# Reading an Interface: A Minibinder on a Prolyl Hydroxylase

The target is hypoxia-inducible factor-proline dioxygenase from Bilateria, possibly one domain of it. This enzyme hydroxylates prolines in HIF, which marks HIF for destruction when oxygen is plentiful. Every structure and every outcome below comes from computation; none is a laboratory measurement.

Target sequence: MVACYPGNGMGYVRHVDNPHGDGRCVTCIYYLNRQWDSKVHGGILQIYPEGRPVVANIDPIFDRLLLFWSDRRNPHEVKPAYATRFAITVWYFDAKERAEAKGKHQLASAQKGASPPGTQANSPT

The binder is an 85-residue minibinder.

Starting design: QLLRLPDEIVRRIRSRNFDGEEYDVETADGRTVPVRFIRVDPDDPDSAVLVVIDFSPVTGGRTLRSLVMAELPDGSLEVRLTYAR

Modelled complex:
């Protein structure tokens, strides 16, 4: 997935990528932003590791690969960005959990659509 | 590029003394990449950590072509990147 923050002060609120067992186990983010200065451009990824009072601050600088567990261990947010911010997000899947998630989806499809599941747009973080 | 976490770095993560500390990790093609680790759960030394890898010293600013990941038999995570010259 490729995401772009246009630099108008948009960010992304604190979230967990896979809070409910959809099969994603590792979030991988590759940053594409040359000459990024977070003091001026913002756009820092803040990660709130479970069980820690500390906040990890990750600048979205060029050629940086960020890896973290996709589940509830790593709530995170993107602070407002004041320059165009690009990233590529890739998820590593656990085969067992993914197969289980597909089984649940097939059952839900057979019962048919009391409410449409929203496709969760995971902004690159 | 192929990155594997050496056993010594895994043990240091378990010790909890190196939160935010940067380590030089060797890629499969013999280059050195700085890696920073942030412990997710201080009460569980086997908890997952945040891994930050800066490839700029080894890529020279080349454009990414592919990103591939695999879990190795020893439990480490292999990340393979290819890019245009």
């Amino acid at each position: 997935m490729v995401a772009c923050y246009p630099g108008n002060g948009m960010g992304y609120v604190r979230h967990v990528d896979n809070p409910h067992g959809d099969g994603r186990c590792v979030t991988c983010i590759y940053y594409l932003n040359r000459q990024w200065d977070s003091k001026v451009h913002g756009g820092i990824l803040q990660i709130y590791p479970e069980g820690r009072p500390v906040v990890a601050n990750i600048d979205p600088i060029f050629d940086r690969l960020l890896l973290f567990w996709s589940d509830r261990r790593n709530p995170h947010e993107v602070k407002p960005a004041y320059a165009t911010r690009f990233a590529i997000t890739v998820w590593y899947f656990d085969a067992k959990e993914r197969a289980e998630a597909k089984g649940k989806h097939q059952l839900a499809s057979a019962q048919k659509g009391a409410s449409p599941p929203g496709t969760q747009a995971n902004s690159p973080t | 590029q192929l990155l594997r976490l050496p056993d010594e770095i895994v043990r240091r993560i378990r010790s909890r003394n190196f939160d935010g500390e940067e380590y030089d990790v060797e890629t499969a093609d013999g280059r050195t990449v700085p890696v920073r680790f942030i412990r997710v759960d201080p009460d569980d030394p086997d908890s997952a950590v945040l891994v930050v890898i800066d490839f700029s010293p080894v890529t020279g600013g080349r454009t990414l072509r592919s990103l591939v990941m695999a879990e190795l038999p020893d439990g480490s995570l292999e990340v393979r990147l290819t890019y245009a010259r």

The target surface in question mixes greasy strand residues, such as Ile47, Leu65, Leu67, Phe68 and Trp69, with charged ones, such as Arg64, Arg73 and Asp63. The model cannot place the starting design on it with confidence, so its contacts are unknown. This design is the first baseline. Each trial mutates the current baseline, and its mutations are carried forward only if the result replaces that baseline.

## Strand 4 and its surroundings

Trial 1 combines D54E, in the binder's strand 4, with L64Q, in a loop. What Asp54 and Leu64 touch is not known, as the baseline has no trusted pose. The double mutant is less likely to bind, by the model, and the baseline stays. Glu54 and Gln64 have no reliable placement either, so the contacts cannot explain the result.

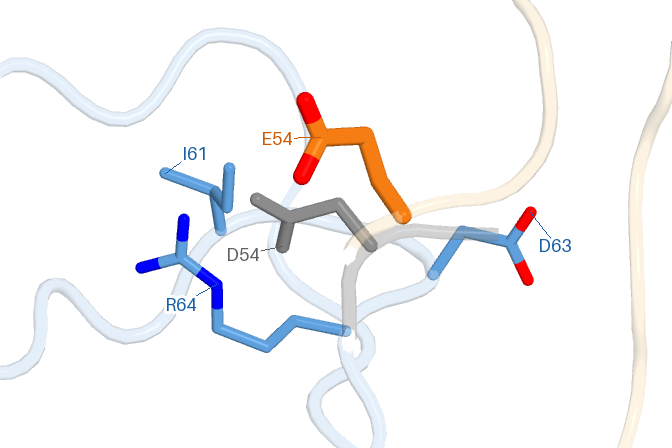
Close-up of D54E, with target residues Ile61, Asp63 and Arg64; the old side chain is gray, the new one orange and the target blue. These views use one predicted model apiece and draw its polar contacts as dashes; the text follows the consensus of the predictions, so the two can differ.

Trial 2 pairs D41Y, in a loop, with A70Y, in strand 5. Neither original residue has a known contact. Predicted binding is about level with the baseline, which is kept. The model now sets Tyr41 against the target's Pro49 and Arg52, while Tyr70 only grazes the target's Tyr92. Tyr41's broad ring probably helps it reach its partners, but this brings no clear predicted gain.

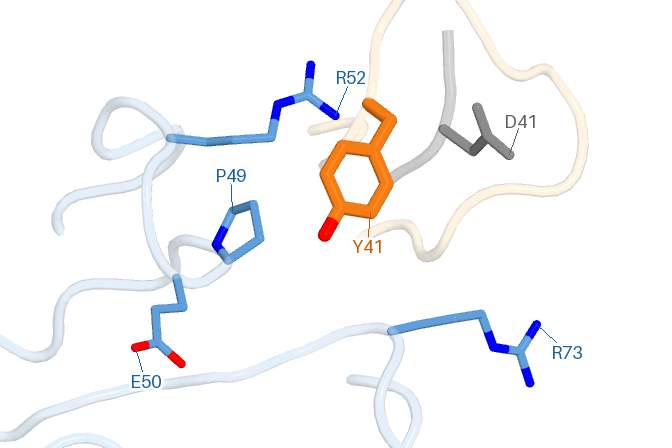
Close-up of D41Y, with target residues Pro49, Glu50, Arg52 and Arg73.

Trial 3 is a single mutation, R39Q, in strand 3. Arg39's contacts are unresolved. The modelled interaction is essentially unchanged, and the baseline stays. Gln39 cannot be placed with confidence, so all this trial suggests is that losing the positive charge here makes little predicted difference.

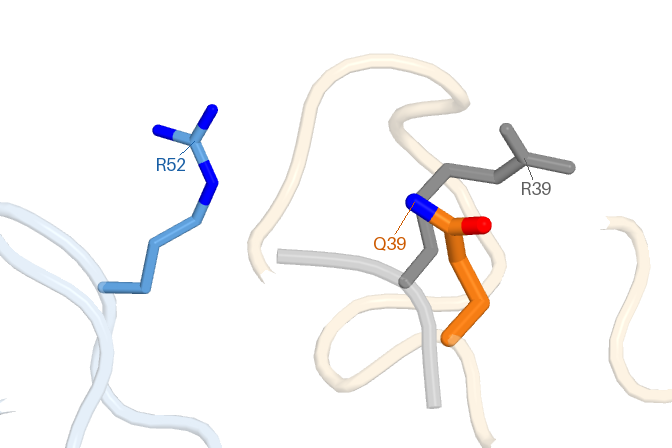
Close-up of R39Q, with target residue Arg52.

Trial 4 makes three mutations: R39W in strand 3, I53R in strand 4 and L64H in the loop. The contacts of all three original residues are unknown. Together the changes are expected to hurt binding, and the baseline stands. No trusted pose emerges. Two greasy residues become polar or charged, which may be part of the cost, but the trial cannot separate the three.

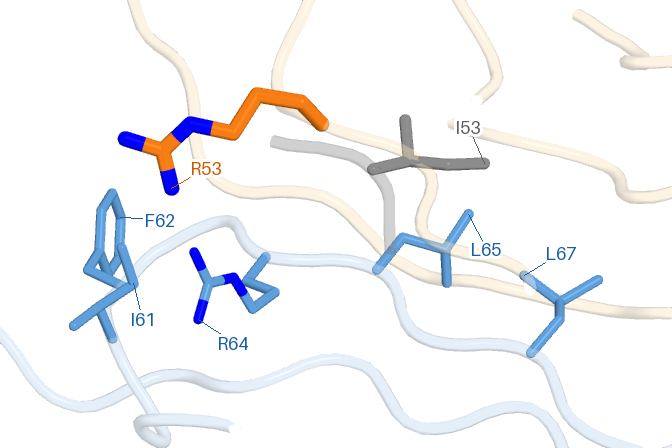
Close-up of I53R, with target residues Ile61, Phe62, Arg64, Leu65 and Leu67.

Trial 5 is V51A, in the middle of strand 4, again with no known contact beforehand. By the model, binding neither gains nor loses clearly, so the baseline remains. Ala51 appears beside the target's Leu67, touching its side chain and sharing a backbone-to-backbone hydrogen bond. That bond does not depend on the side chain, which may be why a smaller residue is tolerated.

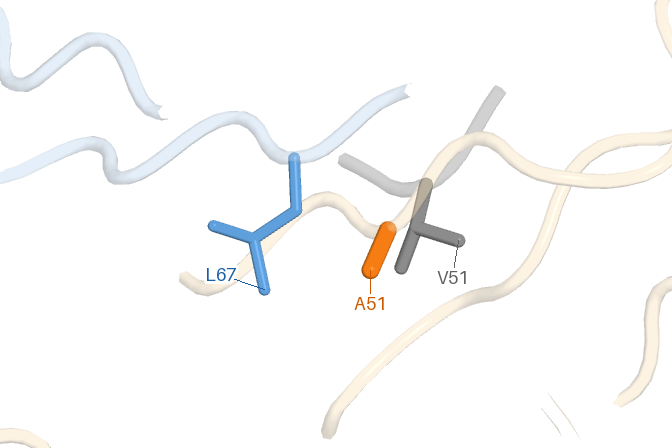
Close-up of V51A, with target residue Leu67.

Trial 6 is L50I, next door in strand 4. Leu50 has no trusted contact to compare. The mutation is predicted to strengthen binding, and the design with Ile50 becomes the new baseline. Ile50 nestles against the target's Ile47 and Phe68. Leucine and isoleucine are equally greasy and equal in size, so the benefit probably comes from shape: isoleucine branches close to the backbone, which suits a strand.

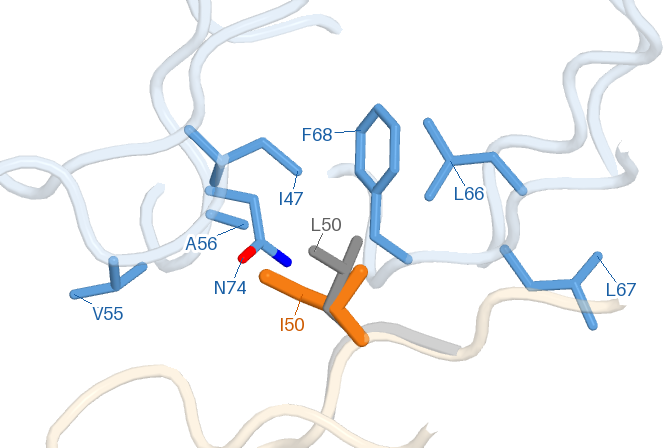
Close-up of L50I, with target residues Ile47, Val55, Ala56, Leu66, Leu67, Phe68 and Asn74.

## Around Arg34, Arg64 and Tyr92

Trial 7 changes three places: A48V and T63L in loops, and M69Q in strand 5. In the baseline, Ala48 touches the target's Arg73 and Thr63 hydrogen-bonds to Arg34. Met69 covers Cys28, Leu65, Leu67 and Tyr92, with a backbone hydrogen bond to Tyr92. The modelled interaction comes out about as strong as before, and the baseline is kept. The pose shifts. Val48 makes a backbone hydrogen bond to Trp69, and Leu63 has only a faint contact with Arg34. Gln69 gains a hydrogen bond to Tyr92 but loses its greasy partners. Elsewhere, Arg39 and Val49 pick up contacts with Arg52, Pro49 and Trp69. Gains and losses may simply offset each other.

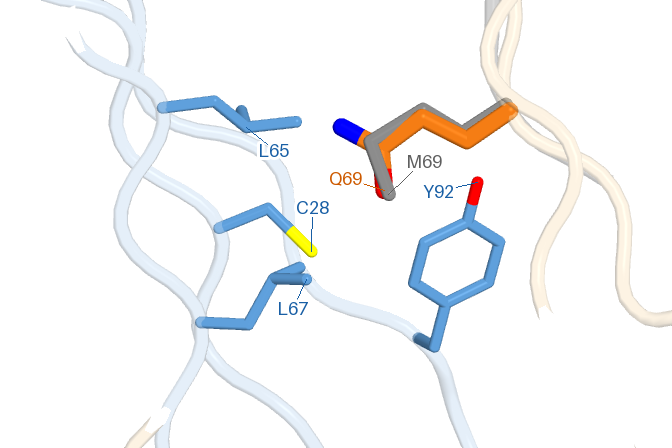
Close-up of M69Q, with target residues Cys28, Leu65, Leu67 and Tyr92.

Trial 8 is P6A, in a loop near the binder's start, where Pro6 has no lasting contact. No clear change in binding is predicted, and the baseline stays. The binder moves: Ala6 lightly brushes Cys28, Leu67 and Tyr92, Leu2 settles on Tyr30 and Leu65, and Asp7 gains a backbone hydrogen bond to Tyr92. In exchange, Ser56, Thr59 and Gly61 lose their hydrogen bonds to Phe62, Asp63 and Arg34. Again, the trade may balance.

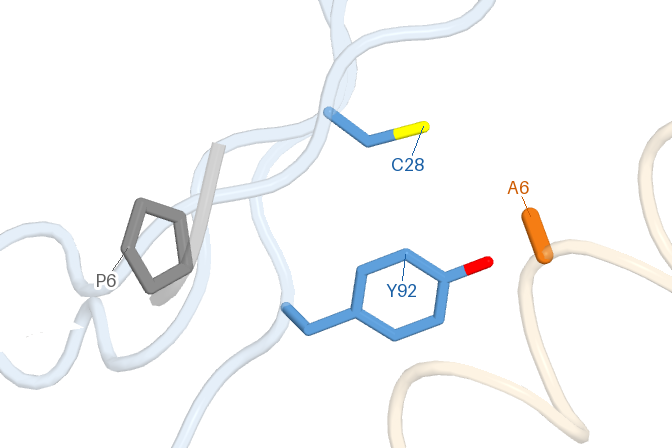
Close-up of P6A, the old binder laid onto the new pose, with target residues Cys28 and Tyr92.

Trial 9 joins P42M, D54N and G61E. Pro42 has no steady contact, Asp54 forms a salt bridge with the target's Arg64, and Gly61 makes a backbone hydrogen bond to Arg34. The triple mutant is far less likely to bind, by the model, so the baseline stands. None of the new residues can be placed reliably. Neutral Asn54 cannot form a salt bridge with Arg64, a likely part of the loss, though the other two changes may share it.

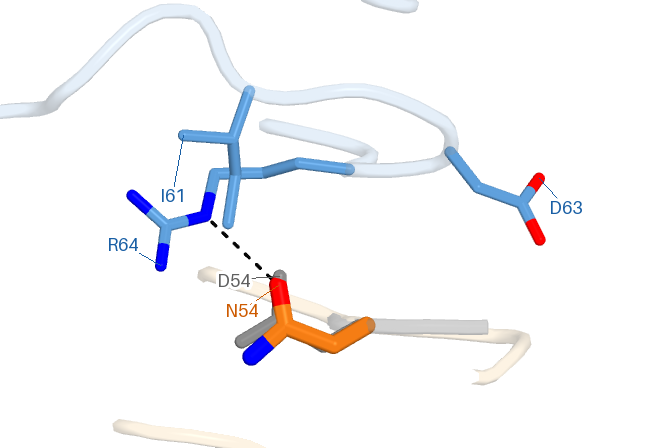
Close-up of D54N, with target residues Ile61, Asp63 and Arg64.

Trial 10 couples P6I with I50V. Pro6 still touches nothing steadily, while Ile50 rests on Ile47 and Phe68. The pair is predicted to weaken binding, and the baseline holds. Confidence in the pose is lost. Valine is smaller than isoleucine and may fill the space at position 50 less well, but P6I could also contribute.

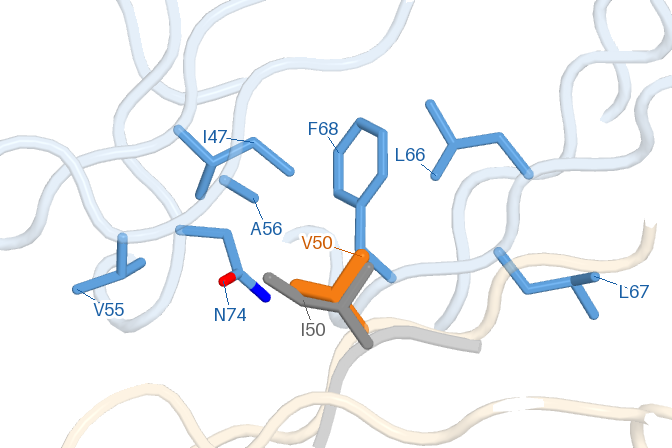
Close-up of I50V, with target residues Ile47, Val55, Ala56, Leu66, Leu67, Phe68 and Asn74.

## The Trp69 side and the Ala56 pocket

Trial 11 brings E8V in strand 1 together with E21L and S56E in loops. Glu8 and Glu21 have no steady contact, and Ser56's side chain hydrogen-bonds to the backbone of the target's Phe62. The modelled interaction gets much stronger, and this triple mutant is the new baseline. As the pose shifts, Leu21 lands on Trp69 and Glu56 makes a backbone hydrogen bond to Asp63, while Val8 remains without contact. Phe18 also reaches Trp69, Met69 reaches Val90, and Glu71 hydrogen-bonds to Tyr92. A greasy leucine beside a large aromatic ring is a plausible contributor, but no one mutation can claim the gain.

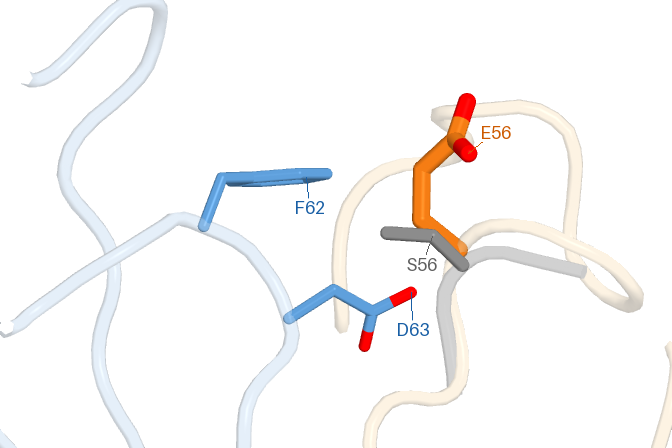
Close-up of S56E, with target residues Phe62 and Asp63.

Trial 12 tests F18T, in a loop, alongside I38Y, in strand 3. Phe18 lies against Trp69, and Ile38 against Ala56. Binding is expected to suffer badly, and the baseline is retained. Thr18 touches nothing steadily, whereas Tyr38 keeps the contact with Ala56. Threonine is smaller and more polar than phenylalanine, so losing the aromatic contact with Trp69 is a reasonable suspect.

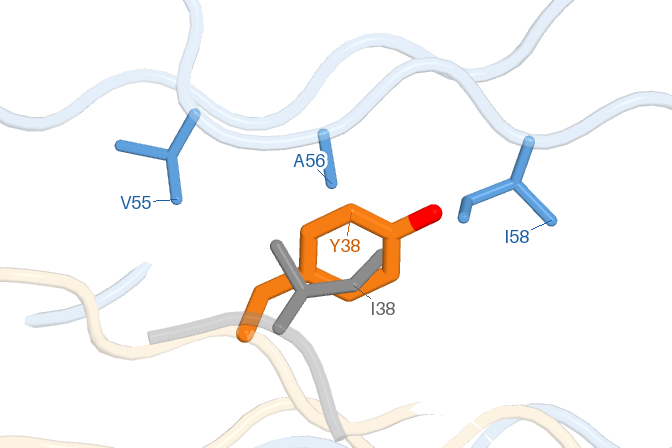
Close-up of I38Y, with target residues Val55, Ala56 and Ile58.

Trial 13 keeps I38Y but pairs it with L5T, in a loop. Leu5 has no steady contact, and Ile38 touches Ala56 as before. This version is more likely to bind, by the model, and becomes the baseline. Tyr38 now spans both Ala56 and Ile58, perhaps because it is larger, while Thr5 touches nothing. Val40 gains a backbone hydrogen bond to Arg52, and Val49 pairs with Trp69, although Val51 loses its contact with Leu67. Since I38Y appears here in a better design, F18T looks the likelier problem in trial 12.

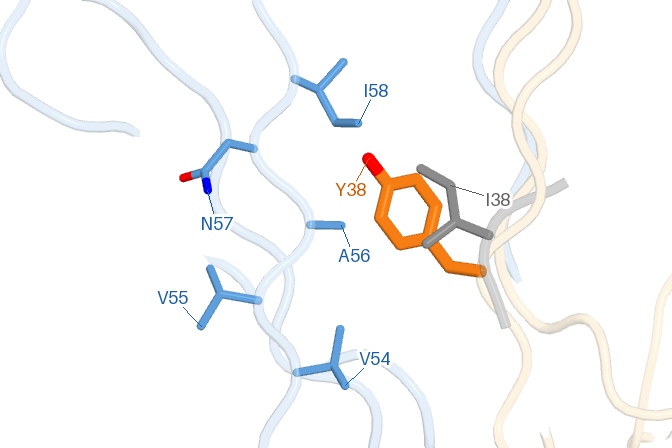
Close-up of I38Y, with target residues Val54, Val55, Ala56, Asn57 and Ile58.

## Position 49 and its neighbors

Trial 14 combines Y23A, in a loop, with V49L, in strand 4. Tyr23 makes no steady contact. Val49 touches Pro49 and Trp69, shares a backbone-to-backbone hydrogen bond with Trp69 and makes another from its backbone to Asn74. The modelled interaction gets stronger, and the double mutant becomes the baseline. Leu49 keeps all of this and adds Arg73, plausibly because leucine is larger than valine. Arg14 now reaches Trp69, and Val51 regains Leu67. Ala23 still has no contact, and what Y23A contributes is unclear.

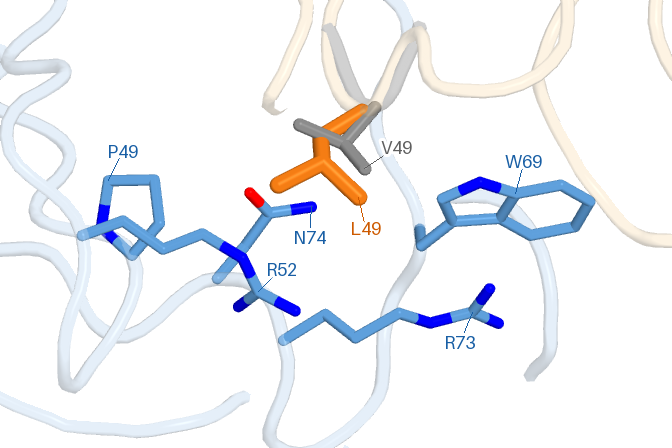
Close-up of V49L, with target residues Pro49, Arg52, Trp69, Arg73 and Asn74.

Trial 15 makes L49R, E56T and A70T together. Leu49 has the contacts just described, Glu56 makes its backbone hydrogen bond to Asp63, and Ala70 touches nothing steadily. Predicted binding falls sharply, so the baseline stays. Arg49 has only faint contact with Leu67, Phe68 and Trp69, and Ala48 loses its backbone hydrogen bond to Trp69. Thr56 preserves the bond to Asp63, and Thr70 adds nothing. A charged side chain probably fits this largely greasy spot poorly.

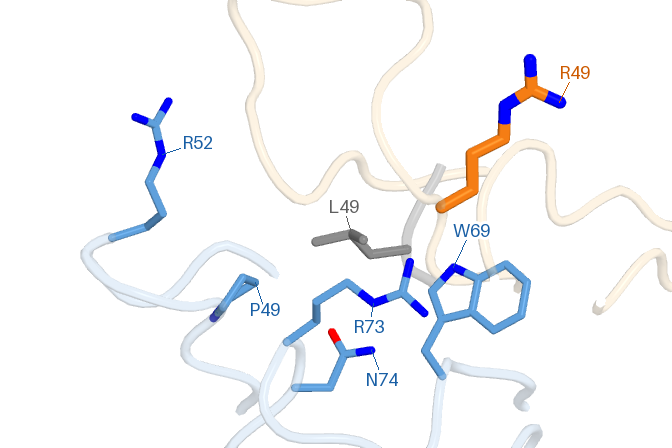
Close-up of L49R, with target residues Pro49, Arg52, Trp69, Arg73 and Asn74.

Trial 16 sets L49D beside D54N. Leu49 sits among Pro49, Trp69 and Arg73, and Asp54 holds its salt bridge with Arg64. The model expects a large loss of binding, and the baseline survives. Asp49 retains only Trp69, and Asn54 exchanges the salt bridge for a hydrogen bond to Arg64. Contacts from Arg14, Ala48 and Leu77 vanish too. Asp49 is charged and smaller than leucine, which may explain part of the loss; D54N may add to it.

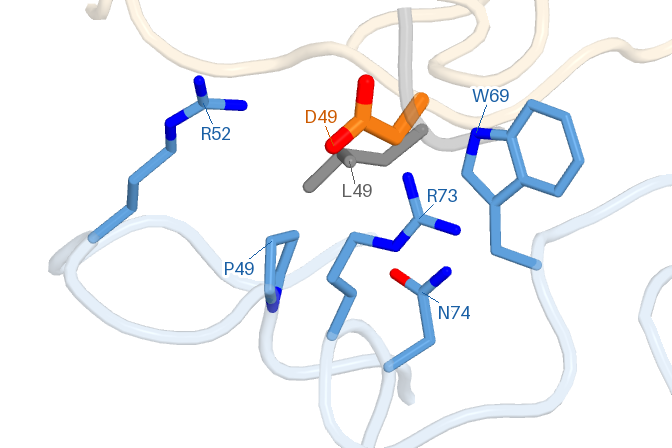
Close-up of L49D, with target residues Pro49, Arg52, Trp69, Arg73 and Asn74.

Trial 17 introduces F18L, L21P and L81M. Phe18 now has only glancing contact with Trp69, Arg73 and Asp94, Leu21 covers Phe68 and Trp69, and Leu81, in strand 6, touches Tyr30. The trio is predicted to weaken binding, and the baseline is kept. Leu18 and Pro21 have no steady contact, while Met81 still meets Tyr30. The likeliest cause is lost greasy cover over Trp69.

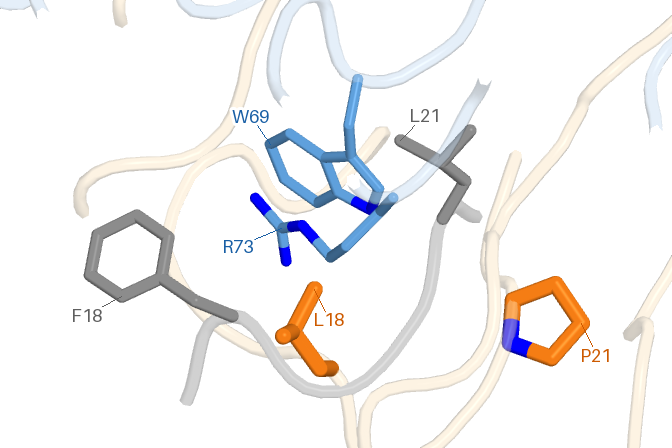
Close-up of L21P and F18L, the old binder laid onto the new pose, with target residues Trp69 and Arg73.

Trial 18 puts L49V next to I50P. Leu49 has its usual partners, and Ile50 rests on Ile47 and Phe68. Binding is much less likely, by the model, and the baseline stays. The pose shifts: Val49 loses steady contact, Pro50 retains only Ile47, and contacts from Arg14, Tyr38 and Ala48 disappear, though Glu56 gains Phe62. Proline fits poorly within strands, and an earlier baseline carried Val49, so I50P is the likelier culprit.

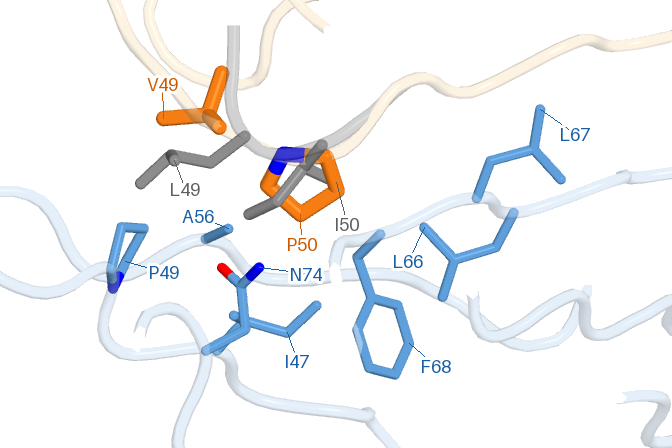
Close-up of I50P and L49V, with target residues Ile47, Pro49, Ala56, Leu66, Leu67, Phe68 and Asn74.

Trial 19 couples D54Q with L64F. Asp54 is in its salt bridge with Arg64, and Leu64 lies against Tyr30. The combination is expected to hurt binding severely, and the baseline remains. Neither new residue can be placed with confidence. Glutamine has no charge to offer Arg64, a probable factor, but L64F may matter as well.

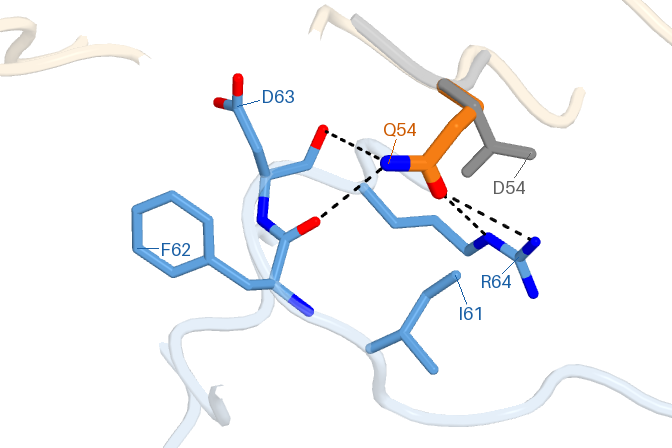
Close-up of D54Q, with target residues Ile61, Phe62, Asp63 and Arg64.

## The whole interface

The best design overall is the one from trial 14. It carries L50I, E8V, E21L, S56E, L5T, I38Y, Y23A and V49L, and it is far more likely to bind than the starting design, by the model.

Final design: QLLRTPDVIVRRIRSRNFDGLEADVETADGRTVPVRFYRVDPDDPDSALIVVIDFEPVTGGRTLRSLVMAELPDGSLEVRLTYAR

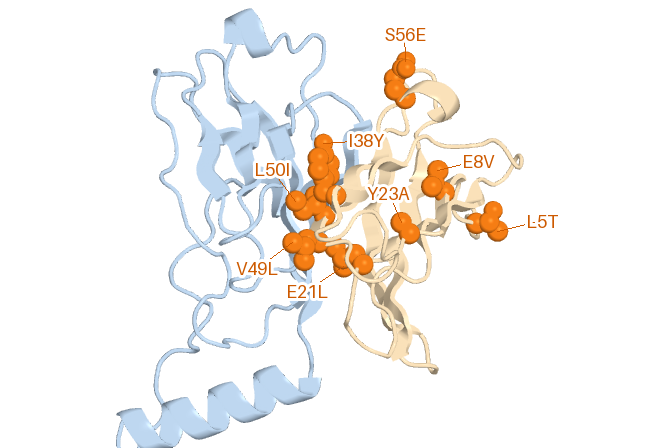
The whole final complex, target pale blue and binder pale orange, with the side chains that differ from the start as orange spheres.

## What this target wants from a binder

The predictions favor a binder whose strand 4 lies along the target's strand from Arg64 to Trp69. Backbone hydrogen bonds from positions 49, 51, 53 and 55 hold it there, and side chains do the rest.

Position 50 wants isoleucine, against Ile47 and Phe68. Leucine does less well in a direct comparison, and valine and proline appear only in weaker combinations. Position 49 wants a greasy side chain, with leucine favored over valine, though Y23A came along with that change. Arginine and aspartate at 49 both accompany large predicted losses.

Position 54 favors aspartate, facing Arg64. Asparagine and glutamine, which lack the charge, appear only in much weaker designs. Glutamate keeps the charge yet also sits in a weaker pair, so charge alone may not be enough. Every one of these tests included another mutation. Leu64, against Tyr30, is similar: glutamine, histidine and phenylalanine all appear in weaker designs, never alone.

Near Trp69, the predictions favor greasy residues at 18 and 21, while threonine at 18 and proline at 21 appear in losing combinations. Tyrosine at 38 suits Ala56 and Ile58, provided the Trp69 side stays covered. Positions 39 and 51 look more forgiving, since R39Q and V51A alone change little.

What to avoid, then, is charge at position 49, proline within strand 4, and loss of the acidic group facing Arg64. All of this is advice from a model, and only an experiment can show whether any of these designs binds.